An exposed tryptophan lies on a helix of this target, a DnaA N-terminal domain-containing protein from Actinomycetota, among aromatic and charged neighbours. The binder is a 121-residue nanobody. Structures and outcomes are all computed, so each verdict reflects a prediction and no measured affinity.

Target sequence: MDIVAIRSQWVSILDRLERKDHIAWLAFFDARLVSIDRNTLSLDYSDSQKFATSHQFTASRQKHTALLEEAIFEVLGTKLTIAQDS

Starting nanobody: QVQLQESGGGLVQAGGSLRLSCAASGTISSSALMGWYRQAPGKEREFVAAISNRGNTFYADSVKGRFTISRDNAKNTVYLQMNSLKPEDTAVYYCAVLRPYLADDDEPAYWGQGTQVTVSS

Here is the predicted structure of the unmutated complex.
Amino acid sequence: MDIVAIRSQWVSILDRLERKDHIAWLAFFDARLVSIDRNTLSLDYSDSQKFATSHQFTASRQKHTALLEEAIFEVLGTKLTIAQDS
Amino acid sequence: QVQLQESGGGLVQAGGSLRLSCAASGTISSSALMGWYRQAPGKEREFVAAISNRGNTFYADSVKGRFTISRDNAKNTVYLQMNSLKPEDTAVYYCAVLRPYLADDDEPAYWGQGTQVTVSS
């Protein structure tokens, strides 16, 4: 699985995530896709939208990461693990 | 290439109500958020409210229960109903469209020019 394939489906993944949990979706809505290595997907939040990130989601990111991984699997059929790259 | 047209601002006494409108021209992604920020003199721009294409709403704590955001997808327009207004709500209110960051995008947001809301005591 390469990053280009993931980017082409990213809107679909986010749409699935919103259906599962709209707070989780907001936490990842404006993440930048950086890279993938051995099924580990790196995201960057340094360019996050101010209103979407005005509250800190850091304490709850582990819960929201699991929901994002579920949405990825449901859309791509591949289990990816989310790493954070800031 | 989205343009935002705000309207509905003005002067109102504390406890009163105003309804802001923001019409978007151009194509907006179905994954975009539309919403409102405000900026008081000498302060940073702060989040007020947003609504997704699916109708999920998000509010700053300072306006919860007093403000209601809604949207008309057929008109590509969002509304902010502001009730129980306080002098602290005095600001320029900006409409915004925020979109998912994709690798080839330089700017994830579009902003309106703003509409003044003044709440007198």

Numbering is sequential along each chain rather than by an antibody scheme. That tryptophan, the target's Trp25, initially meets binder Leu33 in CDR1 and Ser52 and Phe58 in CDR2. Binder Arg54 forms salt bridges with target Asp15 and Glu18, CDR3 reaches target Phe29, Asp30 and Arg32, and the framework rests on target Phe51. All substitutions are in the nanobody, and each mutant is compared with the baseline, the best design so far.

The first mutant, p.Ser31Met with p.Arg99Tyr, sharply reduces predicted binding. Ser31 in CDR1 and Arg99 in CDR3 only graze the target, both near its Phe29. The mutant cannot be placed reliably, perhaps because one or both replacements fit poorly at this rim.

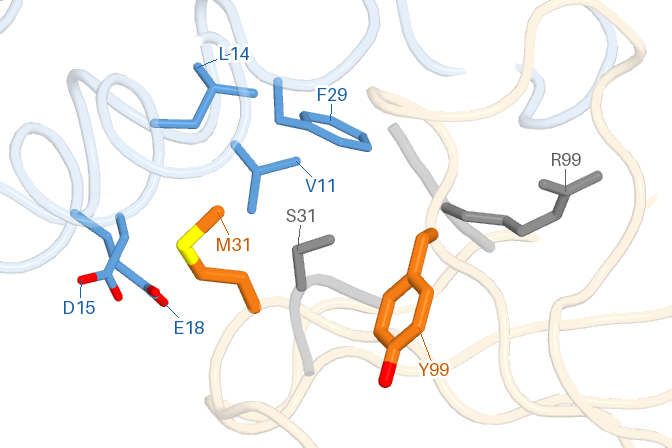
Substitutions p.Ser31Met and p.Arg99Tyr near target Val11, Glu18 and Phe29, with old side chains gray, new ones orange and target residues blue. Dashes in these pictures mark polar contacts in a single prediction; the description keeps to bonds found in a majority of the models.

With p.Ser31Ala and p.Ala103Ser, predicted binding is improved, and both enter the baseline. Ala31 still brushes target Trp25 and Phe29, CDR3 position 103 gives up a faint contact with target Arg7, and binder Leu98 now packs against Phe29. These small changes do not clearly explain the gain.

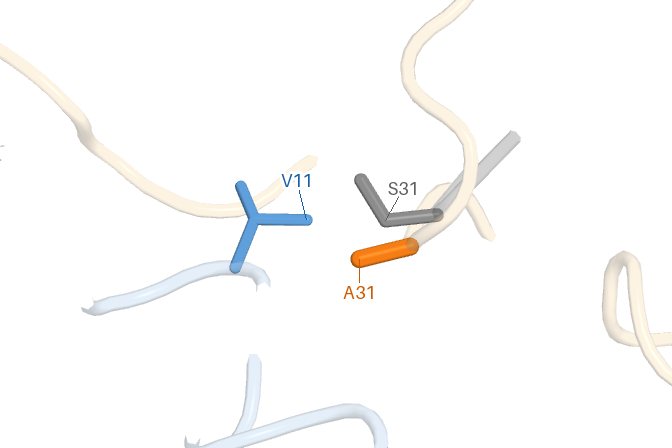
Substitution p.Ser31Ala beside target Val11.

Combining p.Ala32Ser and p.Tyr101Ile leaves predicted binding essentially unchanged, so neither is retained. Ser32 in CDR1 gains a light touch on target Trp25. In CDR3, Ile101 stays against target Arg32 and Asp47 but lacks the tyrosine's packing on Asp30 and hydrogen bond to the Asp47 backbone, which suggests those are dispensable.

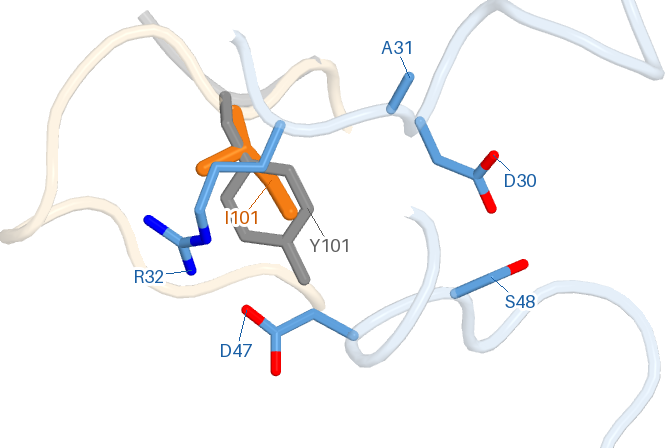
Substitution p.Tyr101Ile near target Asp30, Arg32 and Asp47.

The pair p.Phe58Leu and p.Arg99Phe is expected to hurt badly. Binder Phe58 covers target His22, Ile23, Trp25 and Leu26, a largely nonpolar patch suited to a broad ring. No dependable binding mode remains, and either the smaller leucine or the new ring at 99 could be responsible.

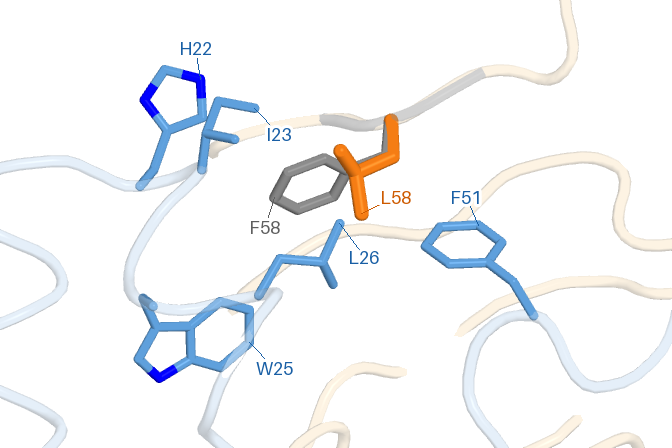
Substitution p.Phe58Leu, overlaid on the baseline's pose, near target His22, Ile23, Trp25 and Leu26.

For p.Arg99Met with p.Tyr101Phe, predicted binding is again greatly reduced, and the placement is uncertain. Phenylalanine cannot make binder Tyr101's hydrogen bond to target Asp47, but neither could the tolerated isoleucine. Suspicion therefore leans toward position 99, where each hydrophobic replacement has accompanied a large loss.

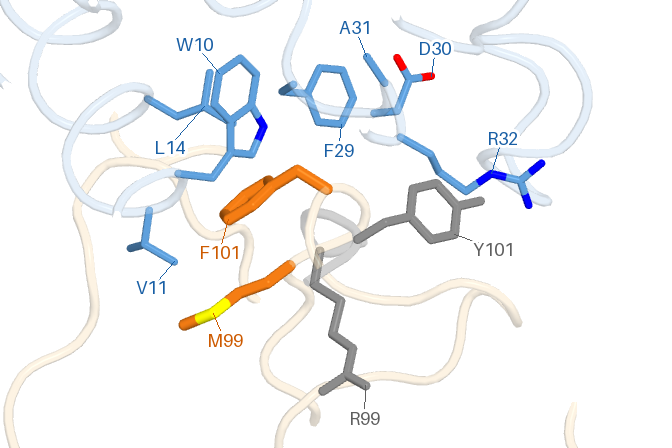
Substitutions p.Tyr101Phe and p.Arg99Met near target Phe29, Asp30 and Arg32.

Introducing p.Ser52Arg and p.Asp106Pro lowers predicted binding steeply and leaves no credible complex. Binder Ser52 hydrogen-bonds to target Glu18 beside Trp25, where arginine may be too long despite its complementary charge. Asp106 has no lasting target contact, although proline there could distort CDR3.

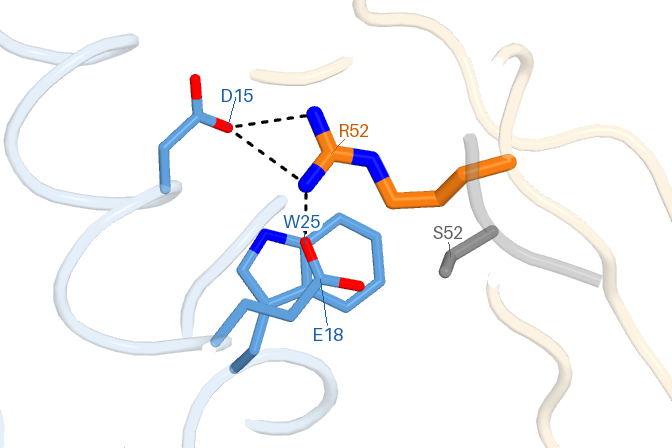
Substitution p.Ser52Arg near target Asp15, Glu18 and Trp25.

Together, p.Phe58Glu and p.Leu98Tyr are expected to hurt severely, with no reliable docking. Glutamate would bring charge to the target's patch around Trp25, while tyrosine could crowd the CDR3 position where leucine meets target Phe29, Gln49 and Lys50.

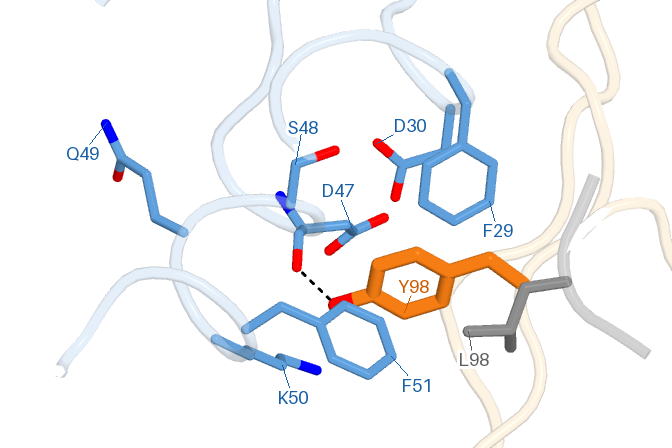
Substitution p.Leu98Tyr near target Phe29, Gln49 and Lys50.

Predicted binding is reduced by p.Asn56Ile with p.Tyr101Leu. In CDR2, Ile56 keeps asparagine's packing on target His22 but cannot hydrogen-bond to Glu18, and Leu101 retains only target Arg32. The nanobody shifts, and its Ser52 exchanges Glu18 for His22, suggesting that the bonds to Glu18 help position CDR2.

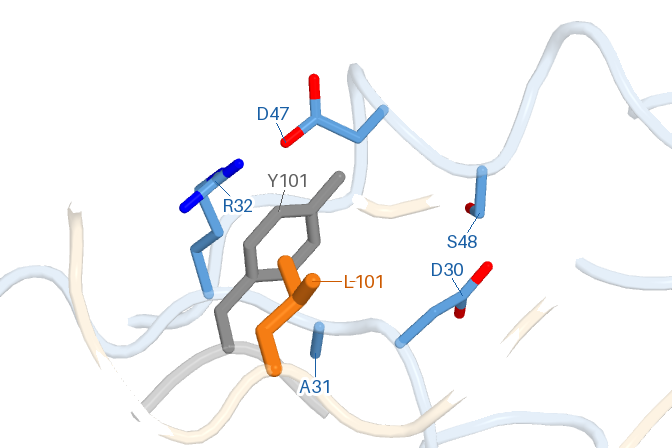
Substitution p.Tyr101Leu near target Asp30, Arg32 and Asp47.

The mutant carrying p.Tyr101Ile and p.Pro108Tyr improves predicted binding and becomes the baseline. Pro108 in CDR3 scarcely reaches target Gln49, whereas Tyr108 hydrogen-bonds to target Asp30 and packs against Asp30, Asp47 and Phe51. Ile101 keeps only target Arg32. Since that isoleucine brought no gain in its earlier pairing, the new tyrosine is the likelier contributor.

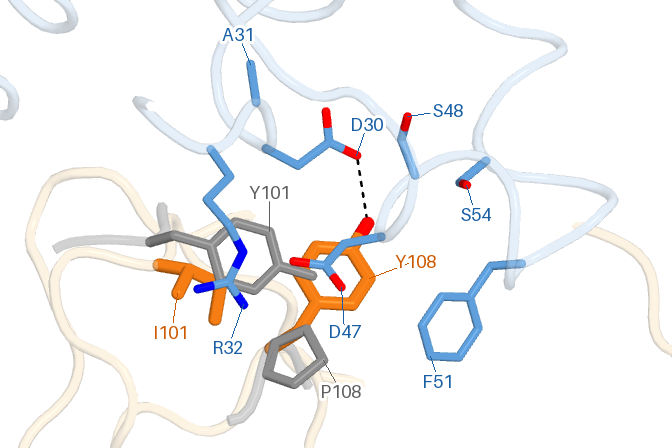
Substitutions p.Tyr101Ile and p.Pro108Tyr near target Asp30, Arg32, Asp47 and Phe51.

With p.Ser52Thr and p.Ala109Ser, predicted binding is about level, and the baseline stands. Thr52 preserves the hydrogen bond to target Glu18 and adds packing against it, while CDR3 Ser109 loses alanine's contact with target Phe51. The effects may cancel, or both may be negligible.

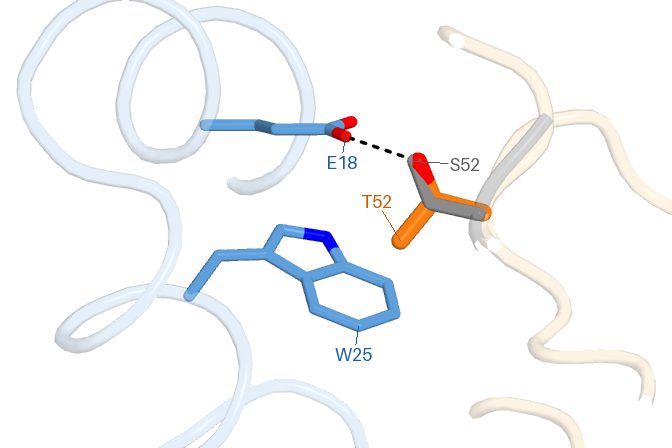
Substitution p.Ser52Thr beside target Glu18 and Trp25.

Substitutions p.Leu102Phe and p.Tyr108Phe are expected to hurt. CDR3 position 102 packs against target Trp10 with either side chain. Phe108, however, loses the hydrogen bond to target Asp30 and only skims Asp47, pointing to the missing hydroxyl as a plausible cause.

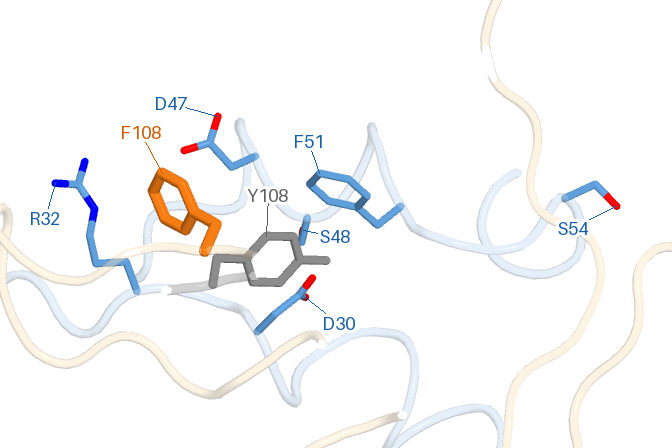
Substitution p.Tyr108Phe near target Asp30, Asp47 and Phe51.

Pairing p.Ser52Thr with p.Asn56Thr reduces predicted binding. Thr52 still bonds to target Glu18, but Thr56 keeps only the packing on His22. Threonine is polar yet apparently lacks the reach of asparagine's amide, and it loses the same bond that isoleucine did.

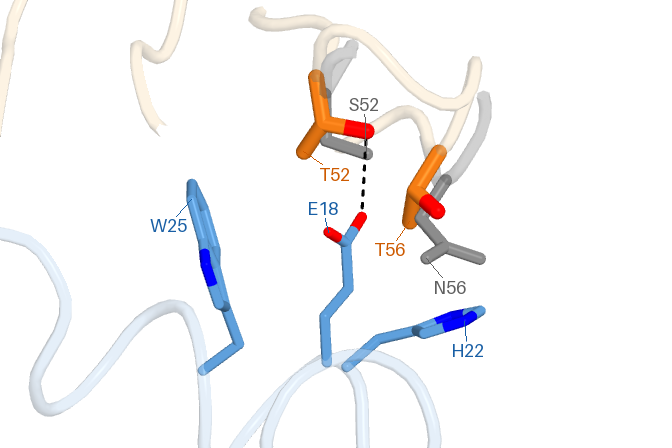
Substitutions p.Ser52Thr and p.Asn56Thr near target Glu18, His22 and Trp25.

Predicted binding also falls with p.Phe58Asp and p.Ser103Asp. Asp58 abandons the target's patch around Trp25 and meets His55 instead, as might be expected of a short, charged side chain. Asp103 forms no stable contact despite the nearby target Arg32, and binder Tyr108 loses its bond to target Asp30.

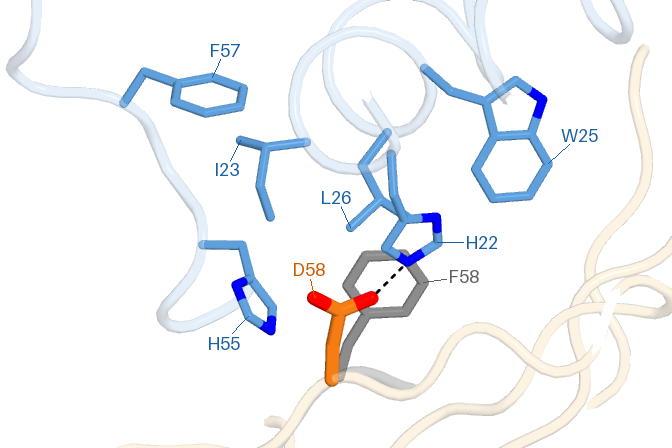
Substitution p.Phe58Asp near target His22, Trp25, Leu26 and His55.

The combination of p.Ser52Gly and p.Leu102Lys greatly reduces predicted binding, leaving the pose unresolved. Glycine removes the hydroxyl that engages target Glu18. Lysine replaces a leucine on target Trp10 and may be repelled by the target's Arg7.

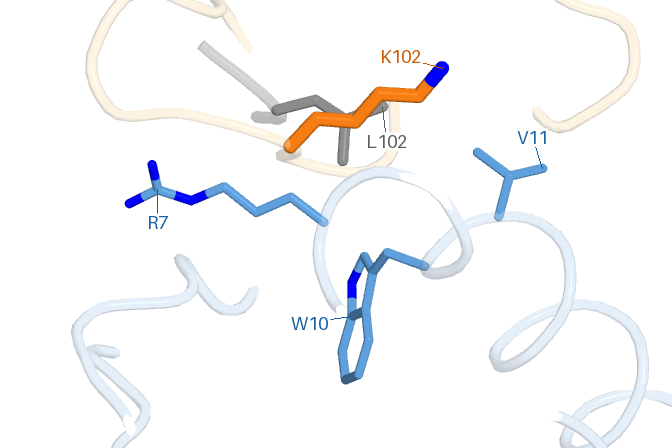
Substitution p.Leu102Lys near target Arg7, Trp10 and Val11.

A mutant with p.Asp104Asn and p.Tyr108Phe shows reduced predicted binding. CDR3 position 104 remains in marginal contact with target Arg32. Phe108 packs against target Phe29, Asp30 and Phe51 without the hydrogen bond, so this second loss supports a role for the hydroxyl beyond the ring's packing.

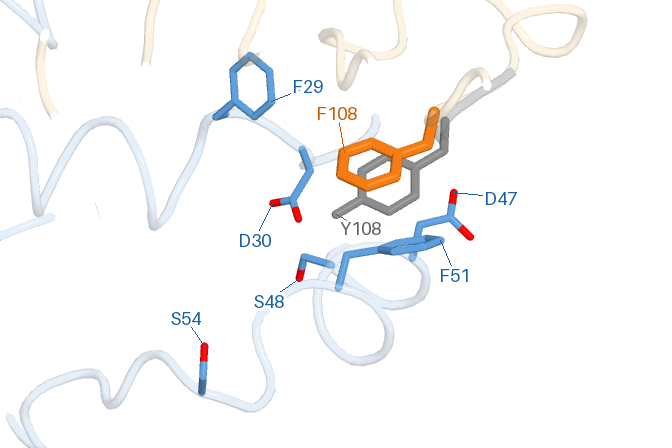
Substitution p.Tyr108Phe near target Phe29, Asp30 and Phe51.

For p.Leu33Phe with p.Leu102Met, the drop in predicted binding is large. Binder Phe33 keeps target Trp25 and Phe29 and adds Leu26, but binder Phe58 loses target Ile23, and Met102 moves from target Trp10 to Val11. The larger ring may crowd its neighbours, though the contacts hardly explain so great a loss.

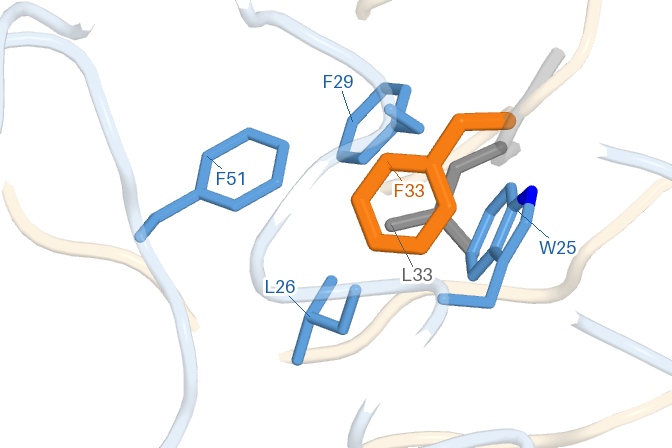
Substitution p.Leu33Phe near target Trp25, Leu26 and Phe29.

Substitutions p.Leu33Gly and p.Phe58Ile are likewise expected to hurt greatly. Gly33 makes no lasting contact, and Ile58 retains only target His22 and Leu26, so both positions release Trp25. The nanobody shifts and its Tyr108 loses the bond to target Asp30, consistent with a weakened hydrophobic core.

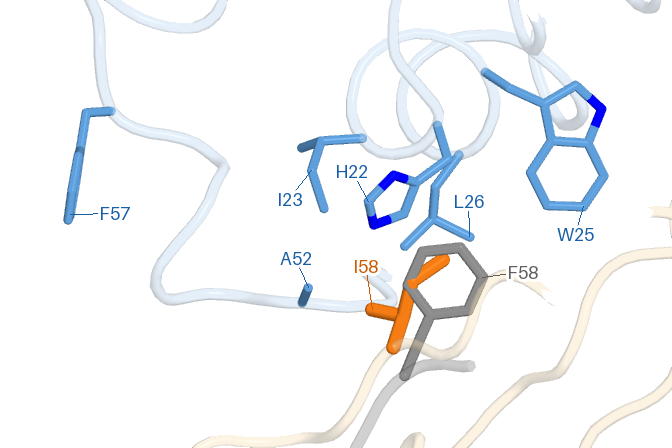
Substitution p.Phe58Ile near target His22, Ile23, Trp25 and Leu26.

With p.Ser52Thr and p.Arg99Gln, predicted binding is improved, and both are carried forward. Thr52 again bonds to and packs against target Glu18, while Gln99 grazes target Phe29 much as arginine did. Threonine's earlier pairings gave no gain, so a neutral, polar residue at 99 may help, but contacts do not show how and neither substitution is tested alone.

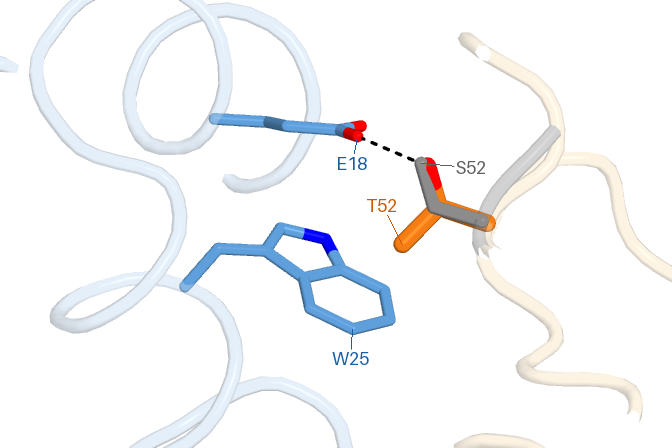
Substitution p.Ser52Thr against target Glu18 and Trp25.

Combining p.Leu33Phe and p.Phe58Ile reduces predicted binding markedly. Phe33 again adds target Leu26, whereas Ile58 keeps only Leu26 and loses His22, Ile23 and Trp25. Extra bulk at 33 apparently cannot stand in for the ring at 58.

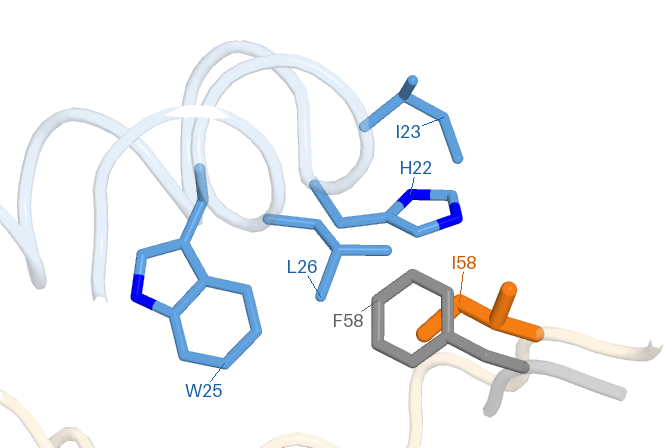
Substitution p.Phe58Ile beside target His22, Ile23, Trp25 and Leu26.

The best design carries p.Ser31Ala, p.Ser52Thr, p.Arg99Gln, p.Tyr101Ile, p.Ala103Ser and p.Pro108Tyr. Its predicted binding is much improved over the start, with moderate confidence in the modelled interface.

Final nanobody: QVQLQESGGGLVQAGGSLRLSCAASGTISSAALMGWYRQAPGKEREFVAAITNRGNTFYADSVKGRFTISRDNAKNTVYLQMNSLKPEDTAVYYCAVLQPILSDDDEYAYWGQGTQVTVSS

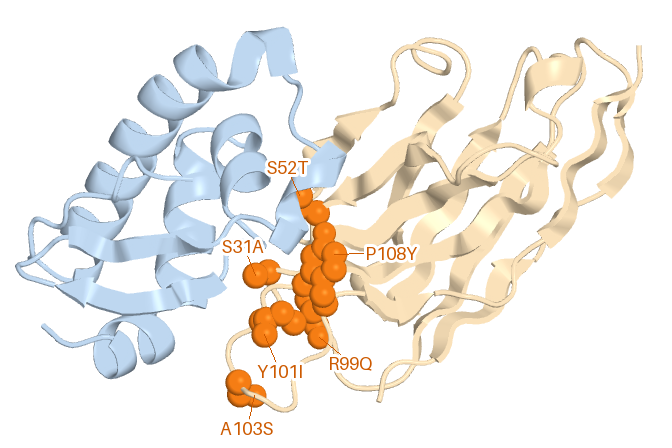
The final complex, with the target pale blue, the binder pale orange and side chains that differ from the start as orange spheres.

The predictions favor a hydrophobic core around the target's Trp25, with binder Leu33 spanning Trp25 and Phe29 and binder Phe58 covering His22 through Leu26. Beside it, target Glu18 is best met by a small hydroxyl side chain at binder position 52 and asparagine at 56. In CDR3, they favor tyrosine at 108 to bond with target Asp30, and leucines at 98 and 102 against target Phe29 and Trp10. Binder Arg54 on target Asp15 and the framework aromatics on target Lys50 and Phe51 persist but are untested.

Since substitutions come in pairs, individual assignments remain inferences. On that basis, the predictions favor a small residue at binder position 31 and a polar one at 99, and they disfavor resizing Leu33, making position 58 smaller or acidic, and removing the hydrogen-bonding groups at 52, 56 and 108.